User: The target is an ESAT-6-like protein from Streptosporangiales, possibly a single domain of it. Where does the helical minibinder sit?

Target sequence: MAQVSEKDLNEAIQWIGESAERIRGIQRTLDTANTDLNVSWQGDSRRAFIRVHQIWHERIDKILQTLIDLSESIRQANTNYRAFNEQAVQEISRIEQLLNAGMPSSMR

Starting binder: MSLAALAALISSAGDDDDDDDDKDDKIARAARRISRNMDLLADLVDRLFDGVLRKKMSPDEIIERLDDADDYLDRIEDKAEEIKEAVRR

Co-folded model of the target and the binder:
């Protein structure tokens, strides 16, 4: 089955963008949990959770940056597909906005 | 450092209080699951990036690997919700 690879490229880029949104949504859920924890938890367990939450933020930011790099590499390897390249630019910009909007707000 | 190893500290760094063990255990286990699957996701994404850079992957292979990423994300989402609910109890 020699299928048109542009369809697969579009699906991959869309999935990467959707995954970035899901990752940031997870981060927001955990931010809420961390805020609520300060009301009910005390001591070393609270401090350990706060540190793990911090590292989750850092890992998420790195994952989002790698997703940007991945999407750009896919785009540059396939410049002959103009519609795909336009979609990829839009998805990459979306991930960049997610990275910039989330990184400093809850953990800096 | 492994996020899973760091997350194990949540229970072991807890105090000697026995009446919160159920809640602390739930949060600790969920945090370990999140950390483990986040490490798996990060490794997957790094391998996808490397594979594309070295031109070893076709678009359909990328899609197959992203199916694994979807599983990791499902697990992380489920456990994040568990922590949010457990903290509010």
């Amino acid at each position: 089955m020699a299928q048109v690879s542009e369809k697969d490229l579009n699906e991959a880029i869309q999935w990467i963008g959707e995954s970035a949104e899901r990752i940031r949504g997870i981060q927001r859920t955990l931010d809420t949990a961390n805020t609520d924890l300060n009301v009910s938890w005390q001591g070393d367990s609270r401090r350990a959770f706060i540190r793990v939450h911090q590292i989750w933020h850092e890992r998420i930011d790195k994952i989002l940056q790698t997703l940007i790099d991945l999407s750009e590499s896919i785009r540059q390897a396939n410049t002959n597909y103009r519609a795909f390249n336009e979609q990829a630019v839009q998805e990459i910009s979306r991930i960049e906005q997610l990275l910039n909007a989330g990184m400093p707000s809850s953990m800096r | 450092m492994s996020l899973a190893a760091l997350a194990a500290l949540i229970s072991s760094a807890g105090d000697d209080d026995d009446d919160d063990d159920d809640k602390d255990d739930k949060i600790a286990r969920a945090a370990r699951r999140i950390s483990r699957n986040m490490d798996l996701l990060a490794d997957l994404v790094d391998r996808l990036f490397d594979g594309v850079l070295r031109k070893k992957m076709s678009p359909d292979e990328i899609i197959e690997r992203l199916d694994d990423a979807d599983d990791y994300l499902d697990r992380i989402e489920d456990k994040a919700e568990e922590i949010k609910e457990a903290v509010r109890r």

Model: It lies along the target's helices, on a long hydrophobic surface that includes target Trp15, Trp56 and Leu70 and is bordered by charged residues. All structures and effects here come from computation, with no experimental measurement. Each mutant is compared with the reference, the best binder so far.

User: What do Leu66→Lys and Leu73→Ile do in the binder's third helix?

Model: They are predicted to boost binding, and this mutant becomes the reference. Lys66 keeps leucine's contact with target Trp15 but loses target Ile16, while Ile73 retains the same neighbors. Binder Asp70 now hydrogen-bonds to that tryptophan. Lysine may suit a partly exposed edge, though neither replacement is tested alone.

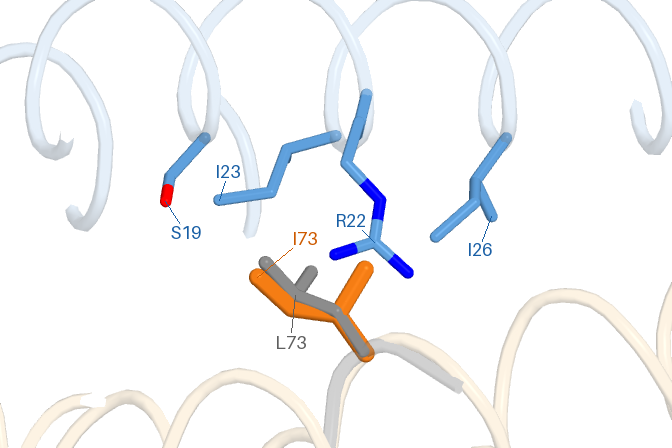
Leu73→Ile, with the old side chain gray, the new one orange, and target Ser19, Arg22, Ile23 and Ile26 blue. The close-ups each come from a single predicted structure, whose polar contacts are dashed; the text counts only contacts that most of the models share.

User: How about Ile63→Val and Val87→Arg, toward opposite ends of that helix?

Model: The mutant ranks lower. Ile63 reaches target Asp8, Glu11 and Ala12, whereas the shorter valine reaches only Glu11. Arg87 still meets target Asp36 and Leu37 but forms no salt bridge, so the lost packing may go uncompensated.

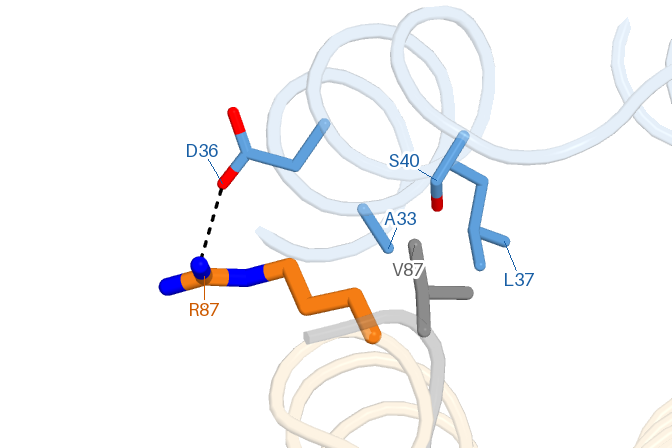
Val87→Arg beside target Ala33, Asp36, Leu37 and Ser40.

User: And Asp24→Ser with Ala42→Gly, in the second helix?

Model: The ranking hardly moves, so the reference stays. Position 24 loosens its contact with target Trp41, as does position 42 with target Ile63. Neither contact seems decisive in this setting.

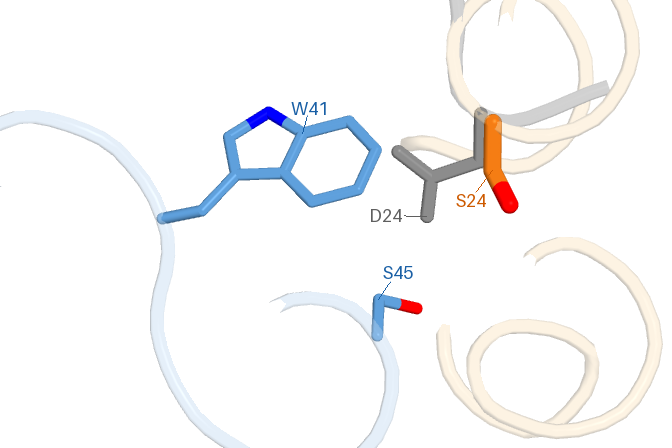
Asp24→Ser near target Trp41 and Ser45.

User: What comes of Ala13→Ile and Lys23→Gln?

Model: Predicted binding is about the same. In the first helix, position 13 trades target Asp44 for Trp41, Phe49 and a backbone hydrogen bond to Ser45. Position 23 loses a marginal contact with target Trp41. Binder Leu3 leaves target Ile55 and Trp56, perhaps offsetting the new packing.

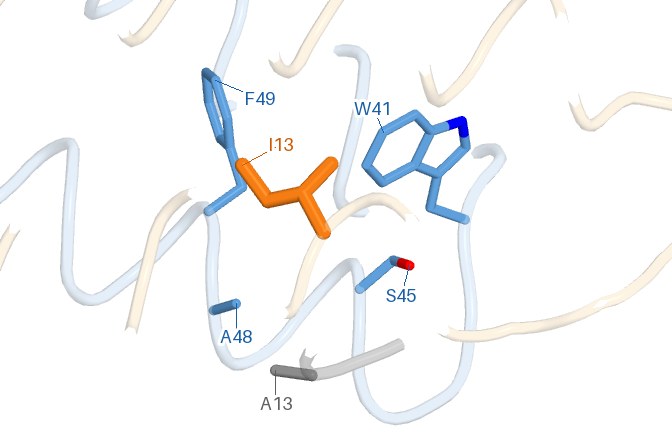
Ala13→Ile near target Trp41, Ser45, Ala48 and Phe49, with the old binder overlaid on the new pose.

User: What about Lys66→Phe and Asp70→Leu?

Model: They are predicted to destabilize the complex greatly. Phe66 keeps target Trp15 and adds Ile16, but leucine cannot make aspartate's hydrogen bond to target Trp15 or its salt bridge with target Arg22. Nearby packing also thins. Losing those polar bonds plausibly outweighs the added hydrophobic contact.

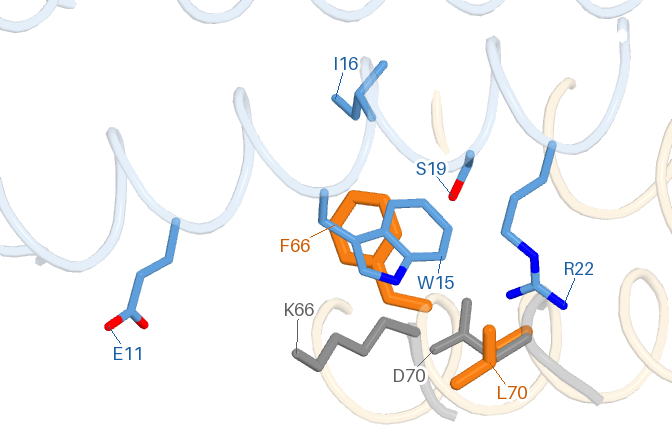
Lys66→Phe and Asp70→Leu near target Trp15, Ile16 and Arg22.

User: How do Ala13→Asn and Ile76→Val fare?

Model: This mutant is less likely to bind, by the model. Asn13 gives up alanine's contact with target Asp44, and binder Leu3 and Ile10 shed hydrophobic contacts. Val76 still touches target Ile26, but with one carbon fewer it may fill the space less well.

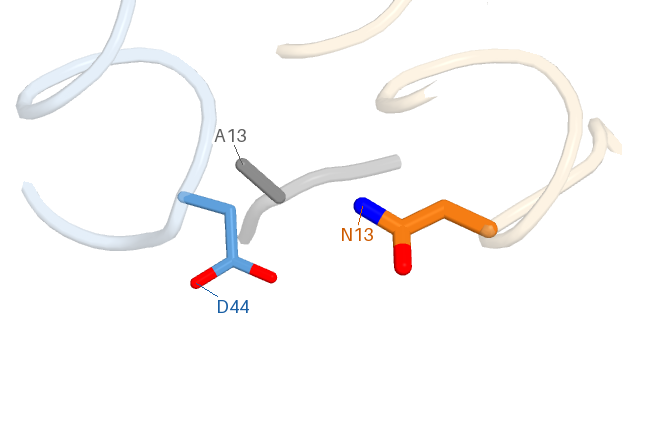
Ala13→Asn near target Asp44, with the old binder overlaid on the new pose.

User: And Leu3→Tyr with Ala69→Lys?

Model: The pair ranks about level with the reference. Tyr3 loses leucine's hold on target Ile55 and Trp56, while Lys69 lies against target Trp15 as alanine does. Binder Leu9 picks up contacts that its neighbor Ile10 drops, suggesting an adaptable first helix.

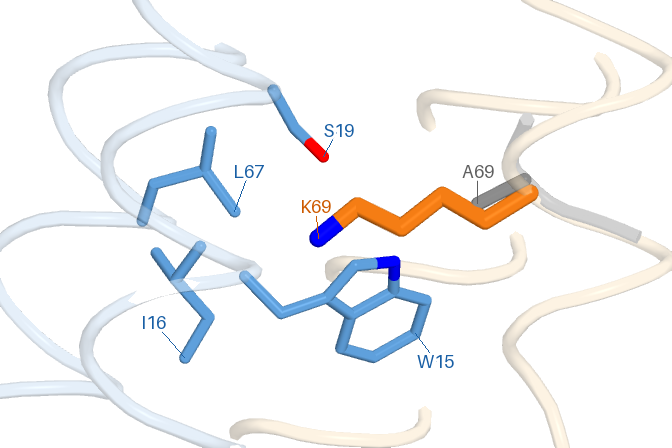
Ala69→Lys with target Trp15, Ile16, Ser19 and Leu67.

User: What happens with Leu48→Phe and Ile63→Lys?

Model: They are predicted to diminish binding. In the second helix, Phe48 keeps target Leu70 but loses Trp15. Lys63 holds none of isoleucine's contacts, despite the acidic target Asp8 and Glu11 nearby. Together with the valine mutant, this hints that isoleucine's shape matters here, although both carry another replacement.

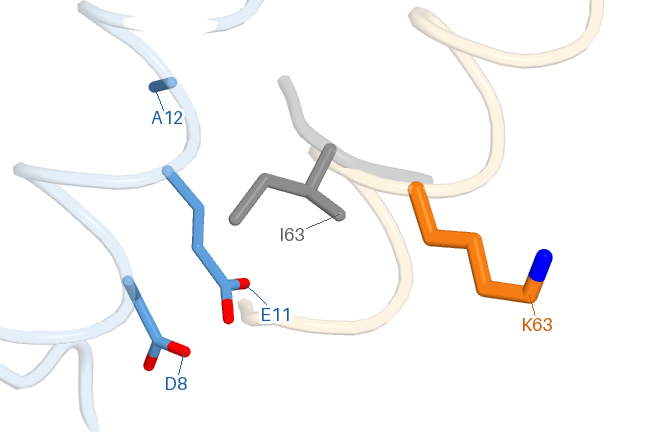
Ile63→Lys near target Asp8, Glu11 and Ala12.

User: What of Leu9→Trp and Gly14→His in the first helix?

Model: Predicted stability is essentially unchanged. The larger Trp9 firms up a glancing contact with target Ala48, while His14 loses glycine's backbone hydrogen bond to target Ser45. The effects may cancel, or both may be small.

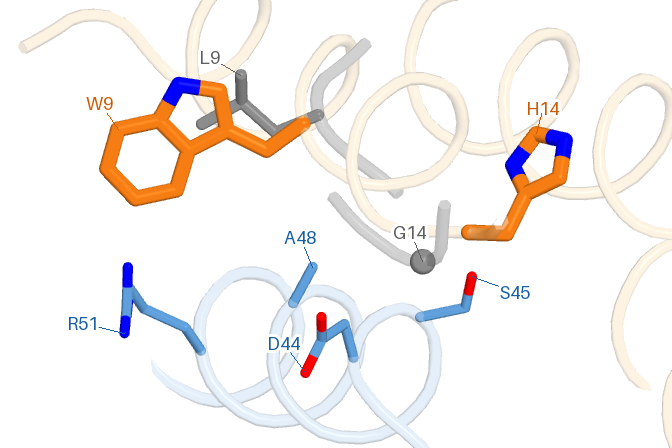
Leu9→Trp and Gly14→His with target Asp44, Ser45, Ala48 and Arg51.

User: And Gly14→Asn with Asp16→His, in the adjoining loop?

Model: The mutant ranks about the same. The backbone bond from position 14 to target Ser45 disappears again, along with Asp16's faint contacts with target Gln42 and Ser45. That bond appears dispensable.

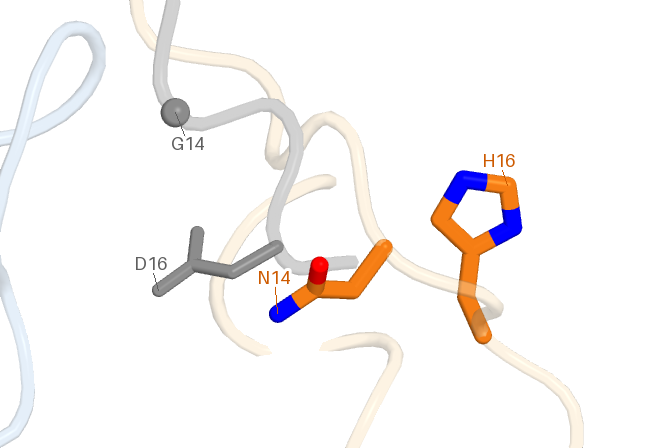
Gly14→Asn and Asp16→His, with the old binder overlaid on the new pose and no target residue close enough to draw.

User: What do Ala31→Met and Asp70→Glu do?

Model: They are predicted to stabilize the complex, and both carry forward into the new reference. From the second helix, Ala31 touches only target Trp56, whereas the long, flexible methionine also reaches target Phe49 and Val52. Glu70 keeps the hydrogen bond to target Trp15 but loses the salt bridge with target Arg22. Fuller packing at position 31 is a plausible cause, though it is not isolated.

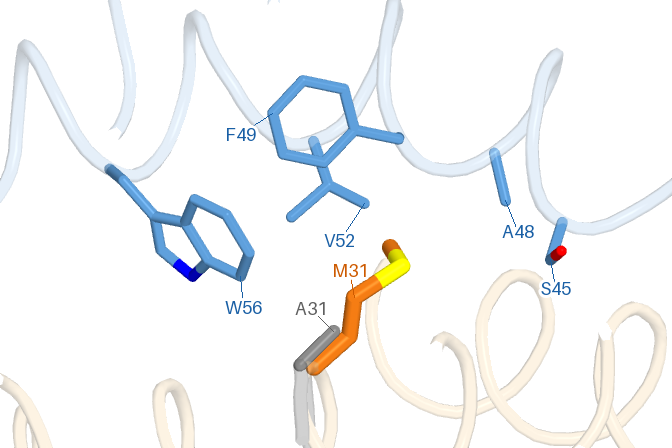
Ala31→Met with target Phe49, Val52 and Trp56.

User: How about Val45→Leu and Ile76→Leu?

Model: This mutant ranks far lower. Val45, in the second helix, rests against target Thr66 and Leu67, but leucine keeps only Leu67. Binder Phe49 and Val52 also lose contact with target Thr66 and Ser73, respectively, while position 76 still meets target Ile26. The longer side chain at 45 may wedge the helices apart.

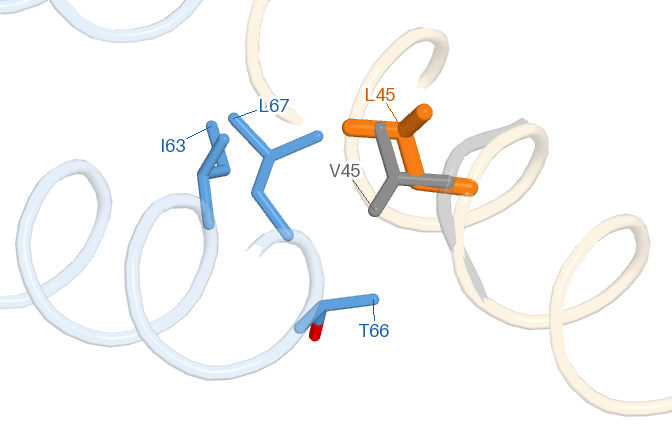
Val45→Leu beside target Ile63, Thr66 and Leu67.

User: And Asp24→Met with Ile62→Phe?

Model: By the model, binding becomes less likely. In this reference, Asp24 hydrogen-bonds to target Trp41 and the backbone of target Asp44. Methionine touches target Trp41 and Ser45 but makes neither bond. In the third helix, Phe62 exchanges target Trp15 and Ile74 for Ala12, so either replacement could be responsible.

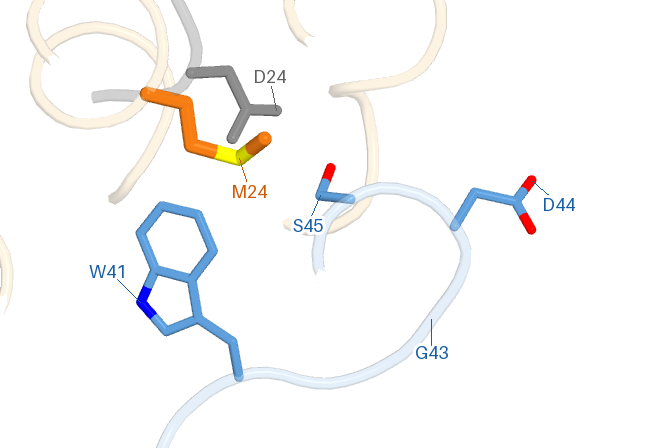
Asp24→Met with target Trp41, Gly43, Asp44 and Ser45.

User: What if Ile34→Ala accompanies Val45→Leu?

Model: That is predicted to diminish binding sharply. The small alanine loses isoleucine's contact with target Trp56, and Leu45 again loses target Thr66, with the same neighboring losses. Both Leu45 mutants fall steeply, which casts suspicion on leucine without clearing its partners.

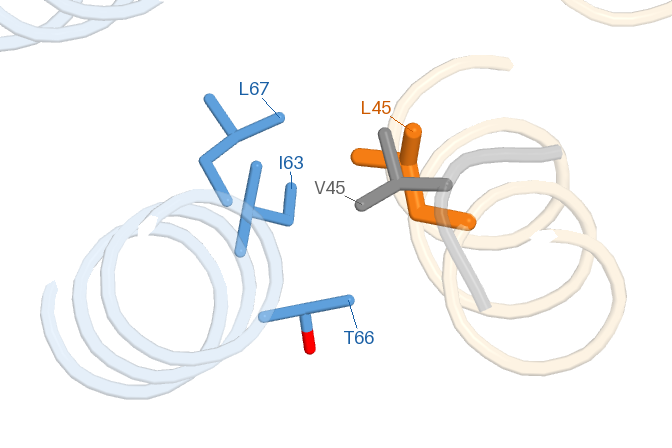
Val45→Leu in this mutant, near target Ile63, Thr66 and Leu67.

User: And Asp24→Met paired with Ala42→Leu?

Model: The pair is predicted to destabilize the complex. Leu42 keeps target Ile63 and adds Lys62, but binder Met38 loses target Arg59. Met24 touches only target Trp41 and again lacks aspartate's hydrogen bonds. Serine is tolerated at 24 in the earlier reference, which does not make those bonds, so the cost may depend on their presence.

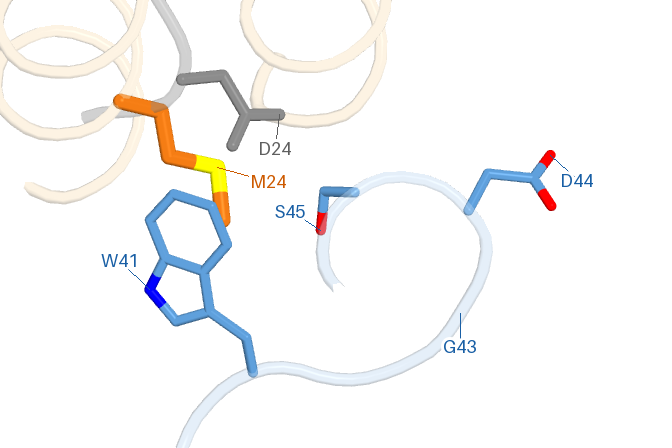
Asp24→Met in this mutant, near target Trp41, Gly43, Asp44 and Ser45.

User: What about Met31→Ala and Phe49→Tyr?

Model: The mutant ranks lower. Restoring alanine gives up target Phe49 and Val52, leaving only Trp56. Binder Tyr49 keeps phenylalanine's contacts with target Thr66, Asp69 and Leu70. This fits a useful role for Met31, though tyrosine's hydroxyl could carry its own cost.

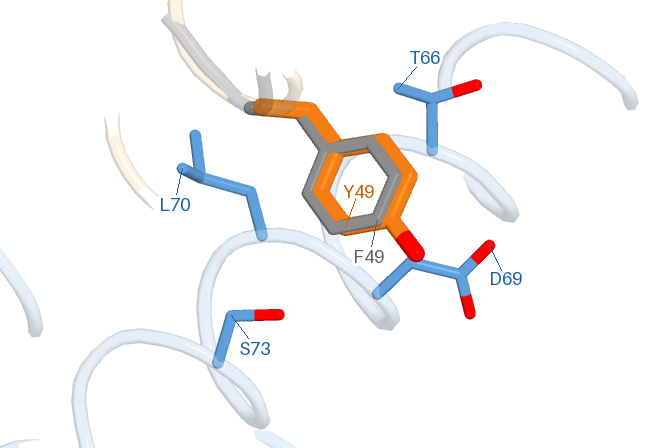
Binder Phe49→Tyr with target Thr66, Asp69, Leu70 and Ser73.

User: How do Ile76→Thr and Lys84→His fare in the third helix?

Model: They make binding less likely, by the model. His84 keeps target Thr29 and Thr32, adding Ala33 and a hydrogen bond to Asp36, and Thr76 still meets target Ile26. These contacts do not explain the drop. A polar hydroxyl beside a hydrophobic partner might, as might packing lost elsewhere.

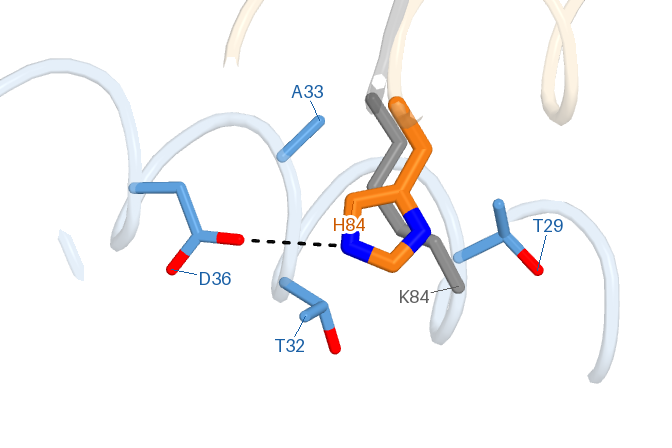
Lys84→His with target Thr29, Thr32, Ala33 and Asp36.

User: And Leu3→Glu with Ser12→Ile?

Model: Predicted binding holds about steady, and the reference stays. Leu3 only grazes target Arg59 here, so glutamate has little to lose by making no lasting contact. Ile12 reaches target Ser45, which serine does not, without evident benefit.

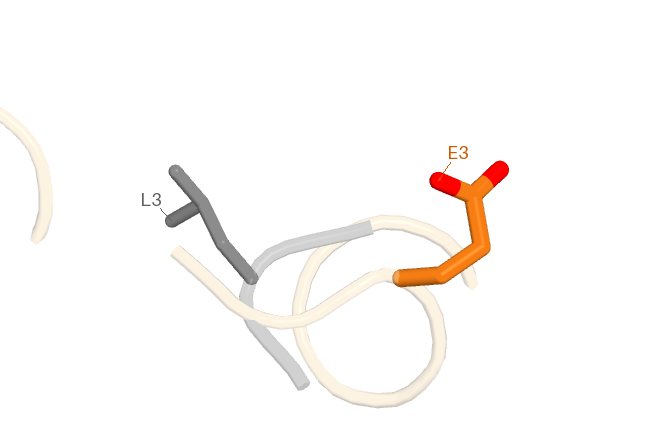
Leu3→Glu, with the old binder overlaid on the new pose and no target residue close enough to draw.

User: Which design ranks highest overall?

Model: The one carrying Ala31→Met, Leu66→Lys, Asp70→Glu and Leu73→Ile. It ranks higher than the start, and its interface is predicted with confidence.

Final binder: MSLAALAALISSAGDDDDDDDDKDDKIARAMRRISRNMDLLADLVDRLFDGVLRKKMSPDEIIERKDDAEDYIDRIEDKAEEIKEAVRR

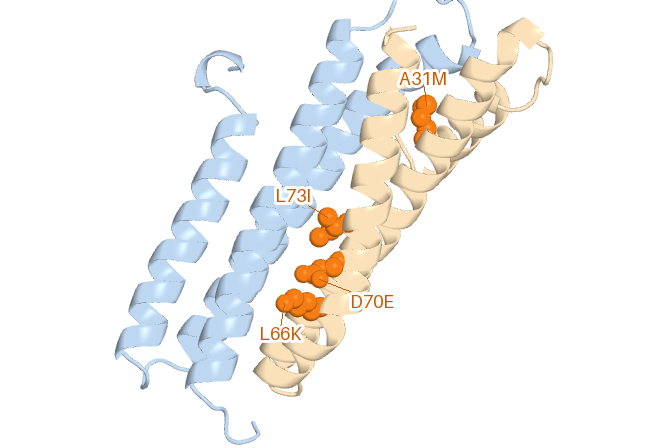
The whole final complex, with the target pale blue, the binder pale orange, and side chains that differ from the start as orange spheres.

User: What does this target want from a binder?

Model: The predictions favor closely fitted hydrophobic side chains along the binder's second helix: Met31, Ile34 and Met38 around target Trp56, compact Val45 against target Thr66 and Leu67, and Leu48 and Phe49 beside target Leu70. On the third helix, they favor isoleucines at 62, 63, 73 and 76.

They also favor polar partners for the target's other tryptophans, with binder Asp24 bonding to Trp41 and an acidic residue at binder position 70 bonding to Trp15. Modelled salt bridges to target Arg22, Asp36 and Arg59 flank the core, and the binder's first helix is comparatively tolerant.

Because replacements come in pairs, individual preferences are inferences. The predictions argue most strongly against leucine at binder position 45 and against making 66 and 70 both hydrophobic. They also disfavor methionine at 24 and trimming the side chains at 31, 34, 63 or 76.